# Mutating a minibinder against a RadC family protein

A leucine juts from a helix of our target, a RadC family protein from Bacillota, and two helices of a 63-residue minibinder gather around it.

Target sequence: MAKRISIYQVKLEKVKSFHYGYDEKQIKMPRDVADIFRHYFETFCSTDRENFIVMFLNTKNRIVGVSTVHVGSLDSSIVHPREVYTEALLHKAASIIVCHNHPSGDVSPSREDVAVTRNLQQAGELLGISVLDHIILGENTYYSLKERGDM

Starting binder sequence: GEDSEDERQREALLRFAEMLMSLLEYYEEQGGKPPFEFFQYLSKKRDRVERLLERLEEREERQ

The two are predicted to dock like this:
């Protein structure tokens, strides 16, 4: 009486794809990144909630994936590096850019926004996966923590 | 202090080492082999984590 033993595979599942502006998707400036995040946010996210989105990049600074990691209030106890970096490893990422939106429209970073960024940077240094920027999306504006010296 | 920072860093490194080992073991146990470049990528990340743990142990031994 042989029993069936099932075999499972751990892999990334591509949910959808979209085209945006550039055939090569090479990041050149914070505005390019913010535009891509805004398109993703407006197309795939609930706009009346905070969303924490991660963009994964290879060694050539090309985007290999974008995903929503968390929906809800942002703080370091909720956005855990383990979840972010597990997905980064599955993407073979060399670096990441993170993003979240403020439903109020005000893009000023909170203390929690800076703390989450710092925690992710510290964890990424241990794996050799750099956090290049944190983008905050408002109504029609964005804030780059890197550009403004907040990271 | 510095000892408290080292302990936090050690804890994070141990969690990443466990994560990397789990991923590598999972792919080794599957009938479909992972792409070579993915296995190589994960192995390099594991090696980095292990080297950082060794450096922390060496600092503690010099106390």
């Amino acid at each position: 009486m042989a029993k069936r033993i099932s075999i499972y595979q751990v892999k990334l599942e591509k949910v959808k794809s979209f085209h945006y502006g550039y055939d090569e998707k090479q990041i050149k400036m914070p505005r390019d990144v913010a535009d891509i995040f805004r398109h993703y946010f407006e197309t795939f996210c609930s706009t009346d909630r905070e969303n924490f989105i991660v963009m994964f990049l290879n060694t050539k600074n090309r985007i290999v994936g974008v995903s929503t990691v968390h929906v809800g209030s942002l703080d370091s106890s909720i956005v855990h590096p383990r979840e972010v970096y597990t997905e980064a490893l599955l993407h073979k990422a060399a670096s990441i850019i993170v993003c979240h939106n403020h439903p109020s429209g005000d893009v000023s970073p909170s203390r929690e926004d800076v703390a989450v960024t710092r925690n992710l940077q510290q964890a990424g240094e241990l794996l050799g996966i750099s956090v290049l920027d944190h983008i905050i999306l408002g109504e029609n504006t964005y804030y780059s923590l890197k550009e403004r010296g907040d990271m | 202090g510095e000892d408290s920072e080292d302990e936090r860093q050690r804890e994070a490194l141990l969690r990443f080492a466990e994560m990397l080992m789990s991923l590598l073991e999972y792919y080794e146990e599957q009938g479909g082999k992972p792409p070579f470049e993915f296995f190589q990528y994960l192995s390099k990340k594991r090696d980095r984590v292990e080297r950082l743990l060794e450096r922390l142990e060496e600092r503690e031994e010099r106390q």

That leucine is the target's Leu89. Nearby, another target helix presents Leu126 and Leu127, while a loop supplies the charged Lys92. All structures and binding outcomes here come from computational prediction, and none is measured.

Each candidate carries a few binder mutations and is compared with the reference, the best design so far. The starting binder is the first reference.

## Candidate 1: L13I and F38I

Problem: The binder's Leu13 rests on target Leu126, and its Phe38 lies against target Leu90 and Lys92. What happens when both become isoleucine?

Solution: The result is a large predicted loss, and the reference stays. The binder cannot be placed reliably, so there are no new contacts to read. Isoleucine branches close to the backbone and may fit these helical positions poorly.

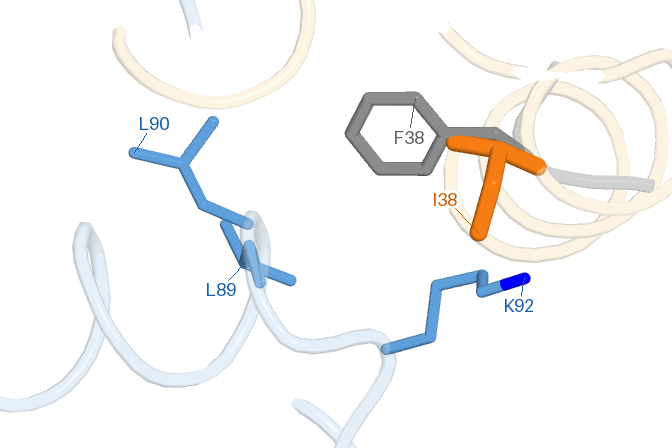
F38I is overlaid on the reference pose near target Leu89, Leu90 and Lys92, with the old side chain gray, the new one orange and target residues blue. Here and below, any dashes link polar atoms that lie close in one sampled model; only those that persist from model to model count as bonds in the text.

## Candidate 2: L42W and L52F

Problem: On the binder's second helix, Leu42 touches target Leu89 and Leu52 touches target Leu126. How do aromatic replacements fare?

Solution: This candidate is predicted to bind much more weakly and is dropped. No dependable binding mode emerges. One or both rings may be too bulky for the space that leucine occupies.

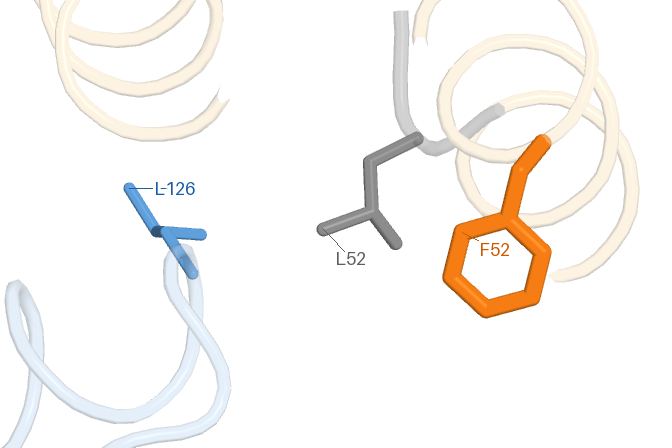
L52F is superimposed on the reference pose beside target Leu126.

## Candidate 3: M19F and R48E

Problem: Binder Met19 contacts target Thr86 and Leu89. Binder Arg48 hydrogen-bonds to the backbone of target Glu125 and Leu126 and leans on Leu127 and Gly128. What do a ring and a charge reversal do?

Solution: They are predicted to destabilize the complex severely, and neither is kept. The binder's position is uncertain. Glutamate cannot donate hydrogen bonds to backbone carbonyls as arginine does, which may contribute.

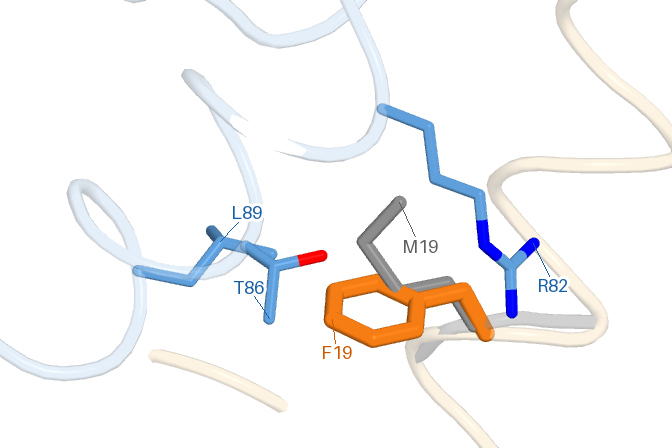
M19F is laid onto the reference pose by target Arg82, Thr86 and Leu89.

## Candidate 4: Q9H, F16W and Q30I

Problem: Binder Gln9 touches target Leu126, binder Phe16 nestles among target Tyr85, Ala123, Leu126 and Leu127, and binder Gln30 has no lasting contact. What follows from changing all three?

Solution: Predicted binding falls sharply, leaving the reference in place. No trustworthy arrangement is found. Tryptophan might overfill the hydrophobic patch, though its effect cannot be separated from the others.

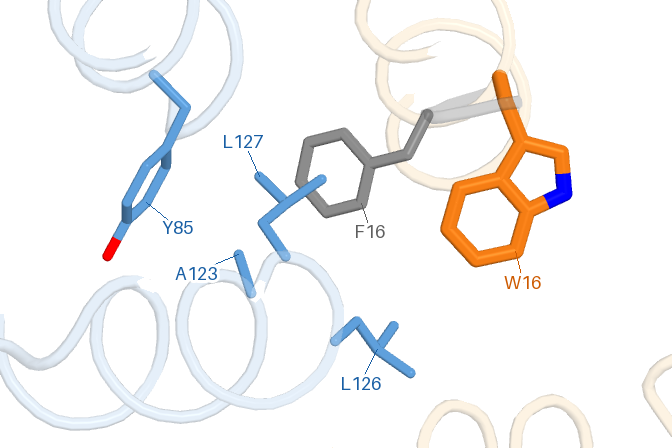
F16W is shown among target Tyr85, Ala123, Leu126 and Leu127.

## Candidate 5: Q30Y, Y41H and L52I

Problem: Binder Tyr41 covers target Leu89, Lys92 and Ala93 and hydrogen-bonds to the Ala93 backbone. What if it changes along with the binder's unengaged Gln30 and its Leu52, which meets target Leu126?

Solution: A large predicted loss rules the set out. The docking is unresolved, but histidine is shorter than tyrosine and plausibly cannot span the same gap.

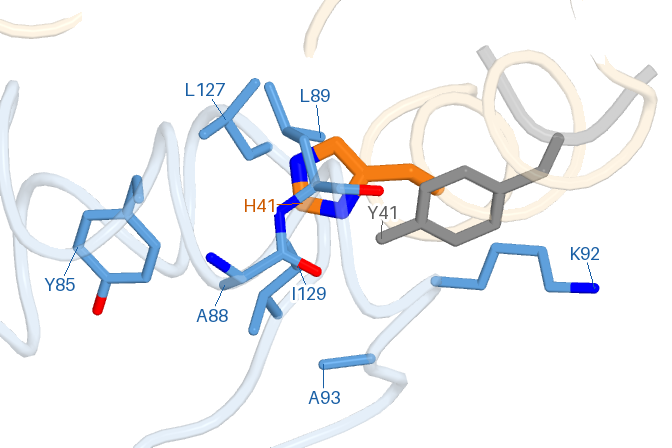
Y41H is overlaid on the reference pose, with target residues including Leu89, Lys92 and Ala93.

## Candidate 6: Q9L, E28K and R48Q

Problem: In the binder, Gln9 meets target Leu126, Glu28 has no regular partner on the target, and Arg48 bonds to the backbone of target Glu125 and Leu126. How do leucine, lysine and glutamine compare?

Solution: The candidate is predicted to bind far more weakly and is discarded. With no reliable placement, contacts cannot tell us which mutation matters.

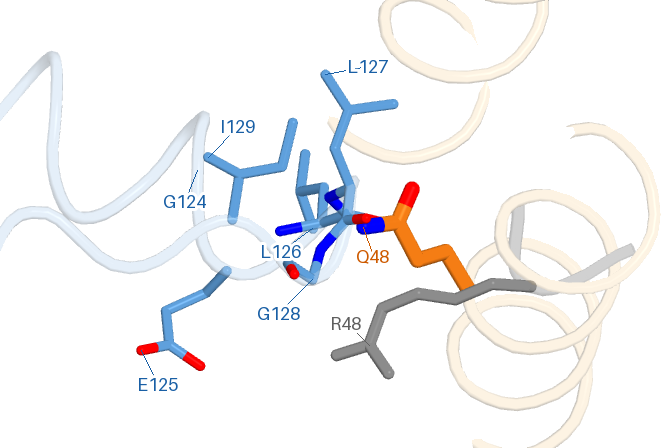
R48Q is superimposed on the reference pose beside the target stretch from Gly124 to Ile129.

## Candidate 7: Y26A, F38H and V49A

Problem: Binder Tyr26 lies on target Gln9 and Val10, binder Phe38 on target Leu90 and Lys92, and binder Val49 grazes target Leu126 and Leu127. What does shrinking all three do?

Solution: It brings a large predicted loss, so the reference stands. The complex has no well-defined geometry. The two alanines remove considerable packing surface, a possible cause that this combination cannot isolate.

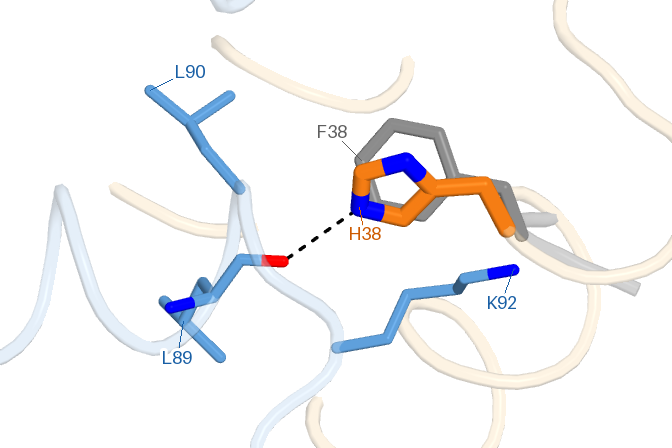
F38H appears with target Leu89, Leu90 and Lys92.

## Candidate 8: L13Y, F16M and Y26V

Problem: Along the binder's first helix, Leu13 touches target Leu126, Phe16 fills the patch between target Tyr85 and Leu126, and Tyr26 reaches target Gln9 and Val10. What comes of redistributing their bulk?

Solution: Much weaker binding is predicted, and the mutations are set aside. No clear binding mode remains. Perhaps the patch needs the flat ring of phenylalanine, although the other changes could also be responsible.

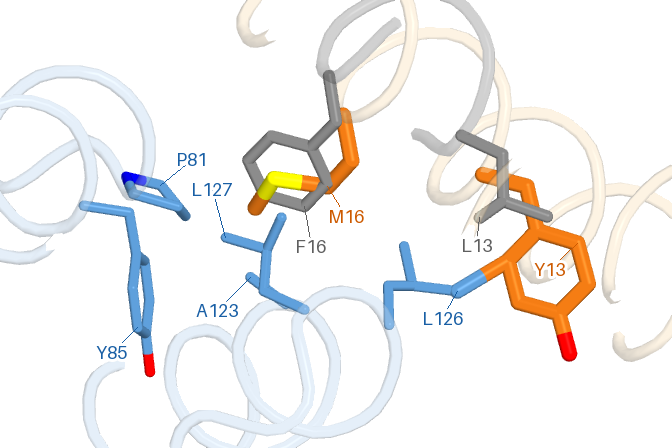
F16M and L13Y are drawn with target Pro81, Tyr85, Ala123, Leu126 and Leu127.

## Candidate 9: M19L and R48F

Problem: Binder Met19 sits on target Thr86 and Leu89, while binder Arg48 bonds to the backbone of target Glu125 and Leu126. How do leucine and phenylalanine perform here?

Solution: The pair is predicted to destabilize the complex greatly and is not adopted. New contacts cannot be assigned. Phenylalanine's side chain has no hydrogen-bond donor, making the loss of arginine a reasonable suspect.

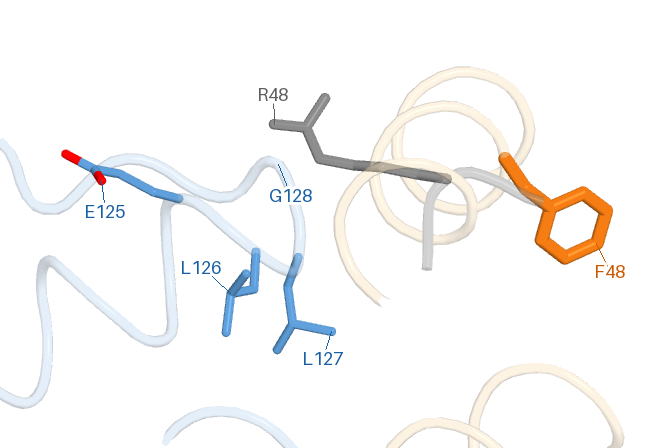
R48F is shown beside target Glu125, Leu126, Leu127 and Gly128.

## Candidate 10: Q9E, L23I and F38Q

Problem: Binder Gln9 contacts target Leu126, binder Leu23 contacts target Leu89, and binder Phe38 covers target Leu90 and Lys92. What is the effect of glutamate, isoleucine and glutamine?

Solution: The reference holds, because the predicted loss is large. The binder's orientation is in doubt. Possibly a flexible, polar glutamine covers target Leu90 less well than a ring does.

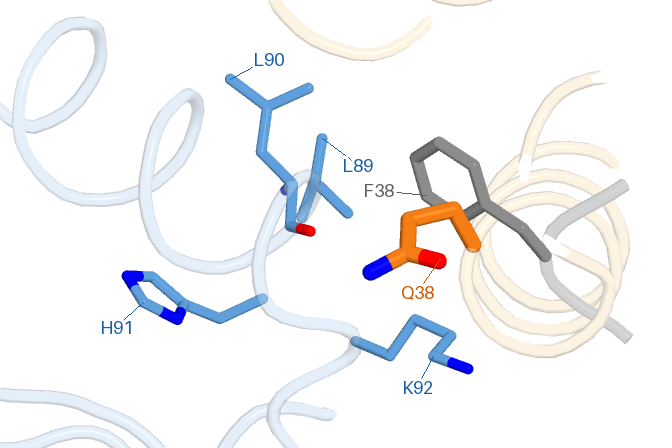
F38Q is laid onto the reference pose near target Leu89, Leu90, His91 and Lys92.

## Candidate 11: L20I, Y41F and L42Y

Problem: The binder's Leu20, Tyr41 and Leu42 all press on target Leu89, and Tyr41 also bonds to the backbone of target Ala93. What happens when this cluster is reshaped?

Solution: Binding is predicted to be far weaker, and nothing carries forward. The modelled placement is unreliable. Removing the hydroxyl at binder position 41 or crowding position 42 could each be costly.

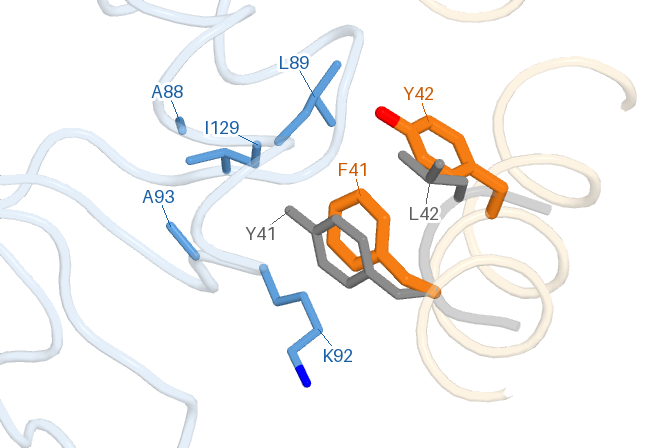
Y41F and L42Y are overlaid on the reference pose with target Ala88, Leu89, Lys92, Ala93 and Ile129.

## Candidate 12: Y26L and E37V

Problem: Binder Tyr26 rests against target Gln9 and Val10, and binder Glu37 forms a salt bridge with target Lys92. What if both become aliphatic?

Solution: A steep predicted loss leaves the reference unchanged. No convincing complex is obtained. Valine cannot pair with lysine's charge, which may be part of the reason.

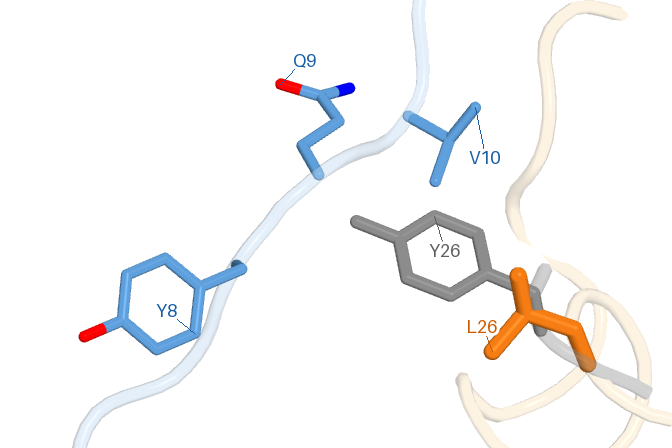
Y26L is superimposed on the reference pose next to target Tyr8, Gln9 and Val10.

## Candidate 13: Q9N and L42I

Problem: Binder Gln9 touches target Leu126, and binder Leu42 touches target Leu89. How much do two conservative swaps matter?

Solution: They produce a large predicted loss and are rejected. The binder has no dependable position, so contacts offer no explanation. The starting interface may simply have little tolerance for changes in shape.

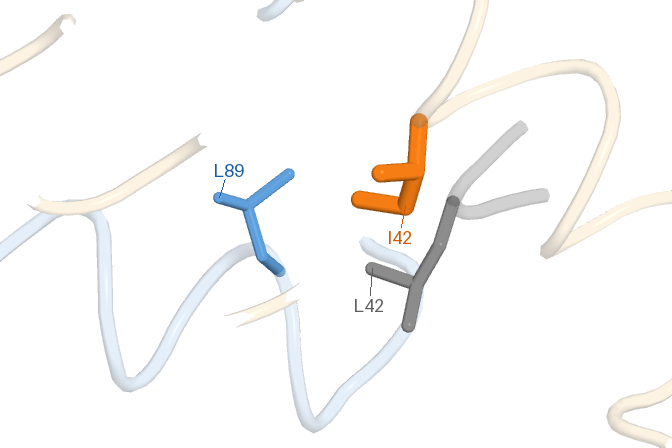
L42I is shown next to target Leu89.

## Candidate 14: R8W and F38H

Problem: Binder Arg8 makes no persistent contact with the target, while binder Phe38 lies on target Leu90 and Lys92. What do tryptophan and histidine do in their places?

Solution: This candidate is predicted to bind more tightly and becomes the reference, carrying both mutations forward. Binder Trp8 settles against target Gln122 and Leu126. Binder His38 keeps the contacts with target Leu90 and Lys92 and adds a hydrogen bond to the backbone of target Leu89.

The broad indole probably extends the covered surface, while histidine combines a flat ring with a polar group. F38H also appears in candidate 7, a large predicted loss, so it guarantees nothing, and neither mutation can claim this gain alone.

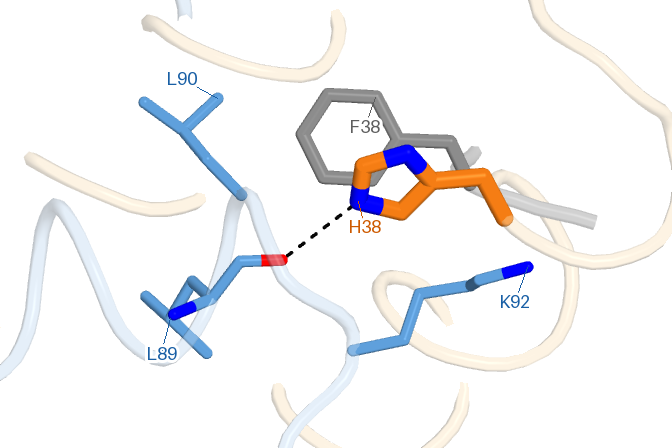
F38H is drawn beside target Leu89, Leu90 and Lys92.

## Candidate 15: M19L, L23M and E29R

Problem: On the binder's first helix, Met19 touches target Thr86 and Leu89, Leu23 touches target Leu89, and Glu29 has no lasting contact. What if methionine and leucine trade places and the charge is reversed?

Solution: The outcome is a predicted gain, and all three mutations enter the reference. Binder Leu19 keeps the old contacts and adds target Arg82. Binder Met23 spreads across target Thr86, Leu89 and Leu90, while binder Arg29 stays unengaged.

The swapped pair may follow the target helix more closely, though no mutation is isolated. M19L is also part of candidate 9's predicted loss, alongside R48F on the earlier reference, so context seems to matter.

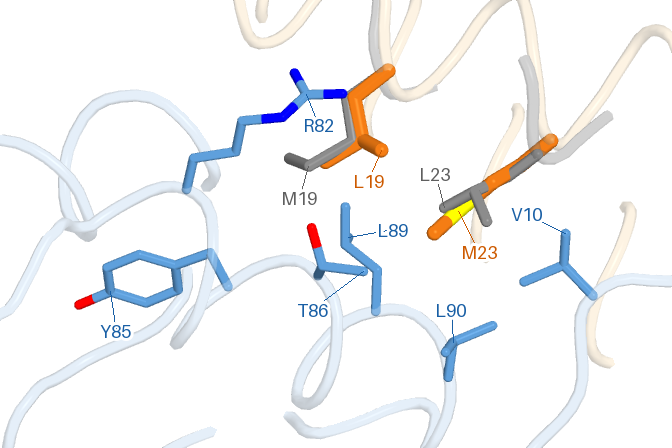
M19L and L23M appear with target residues including Arg82, Thr86, Leu89 and Leu90.

## Candidate 16: K45R and V49A

Problem: Binder Lys45 lies along target Leu89, Leu127 and Ile129 and hydrogen-bonds to the backbone of Leu127 and Gly128. Binder Val49 brushes target Leu126 and Leu127. How do arginine and alanine compare?

Solution: They are predicted to destabilize the complex strongly and are dropped. Binder Arg45 keeps the hydrogen bonds and the contact with target Leu89, but loses the packing against Leu127 and Ile129. Binder Ala49 has no consistent contact. Poorer nonpolar packing is a likely cause, despite the preserved charge.

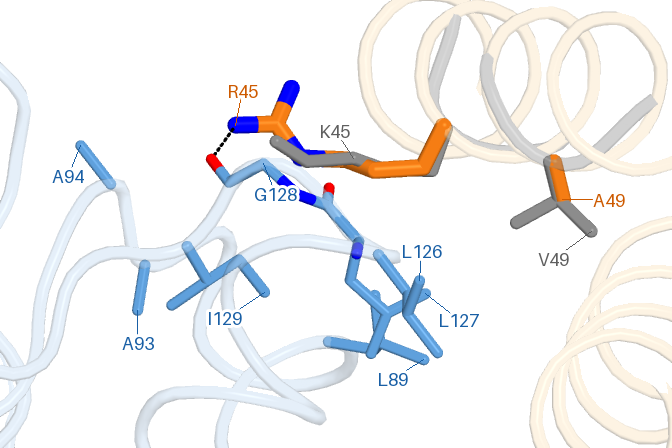
K45R and V49A are shown with target residues including Leu89, Leu126, Leu127, Gly128 and Ile129.

## Candidate 17: K45R and R48Q

Problem: Together, binder Lys45 and Arg48 hydrogen-bond to the target backbone from Glu125 to Gly128 and lie against target Leu89, Leu127, Gly128 and Ile129. What happens with different hydrogen-bond donors?

Solution: Predicted binding is much weaker, and the reference is retained. The backbone bonds survive, but binder Arg45 loses target Leu89 and Ile129, and binder Gln48 no longer rests on target Leu127 and Gly128. This suggests that the hydrogen bonds need the packing that accompanies them.

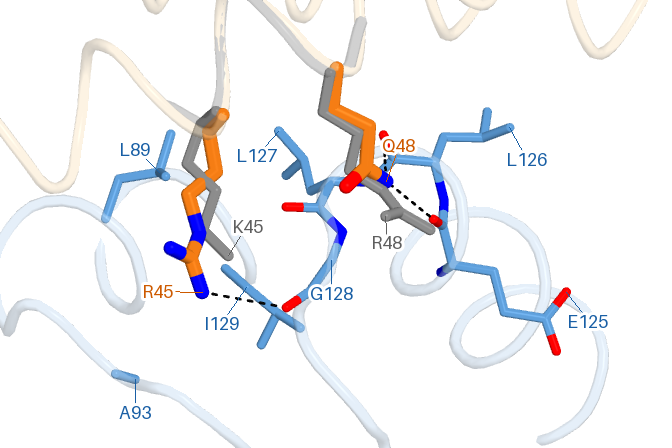
K45R and R48Q are drawn with target Leu89, Ala93 and the stretch from Glu125 to Ile129.

## Candidate 18: Q9L and V49A

Problem: In the current reference, binder Gln9 only skims target Leu126, and binder Val49 lightly touches target Leu126 and Leu127. What results from making one hydrophobic and the other smaller?

Solution: There is a large predicted loss, so neither is kept. Binder Leu9 now sits against target Leu126, binder Ala49 only grazes it, and a backbone hydrogen bond appears between binder Arg15 and target Arg82. These contacts do not explain so large a drop.

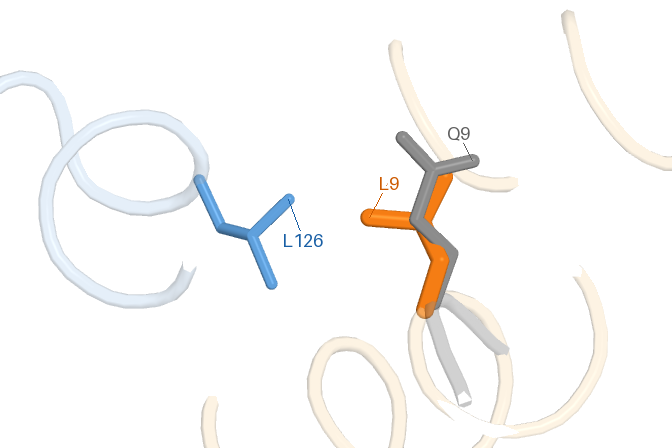
Q9L is shown beside target Leu126.

## Candidate 19: E5V and V49A

Problem: Binder Glu5 has no regular contact with the target, and binder Val49 just reaches target Leu126 and Leu127. What do valine and alanine change?

Solution: The candidate is predicted to bind more weakly, and the reference stays. Neither new residue holds a target contact, and binder Lys45 loses its packing on target Leu89. Val49 may support its neighbours on the binder helix. Every candidate with V49A shows a predicted loss, although that mutation is never tested alone.

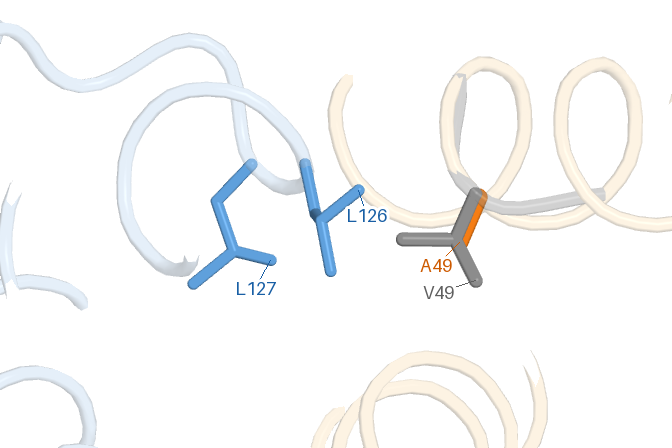
V49A appears with target Leu126 and Leu127.

## The resulting design: R8W, M19L, L23M, E29R and F38H

Candidate 15 is the best design overall. It is predicted to bind much more tightly than the starting binder, and its interface is modelled with confidence.

Final binder sequence: GEDSEDEWQREALLRFAELLMSMLEYYERQGGKPPFEHFQYLSKKRDRVERLLERLEEREERQ

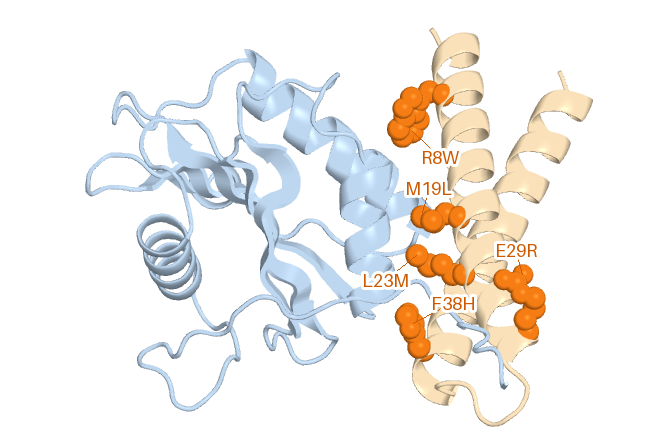
The whole final complex is shown with the target pale blue, the binder pale orange and the side chains that differ from the start as orange spheres.

## What this target wants from a binder

The predictions favor close hydrophobic coverage of two target leucines. Around target Leu89, the binder places aliphatic Leu19, Leu20 and Leu42, flexible Met23 and aromatic Tyr41. Around target Leu126, it uses the rings of Trp8 and Phe16 together with Leu13 and Leu52.

They also favor side chains that both pack and hydrogen-bond to the target backbone: binder His38 to target Leu89, Tyr41 to target Ala93, and Lys45 and Arg48 to the target's helix end at Glu125 through Gly128. At the edges, the binder's acidic Glu37 pairs with target Lys92, and its Tyr26 hydrogen-bonds to target Gln9.

The predictions disfavor combinations that replace binder Phe16, Tyr26, Tyr41, Lys45 or Arg48, put rings or isoleucine at binder positions 13, 42 or 52, or trim Val49 to alanine. Because mutations always come in groups, these are cautions and not verdicts on single residues. Even swaps that preserve charge or hydrogen bonds can accompany a predicted loss when the packing around them changes.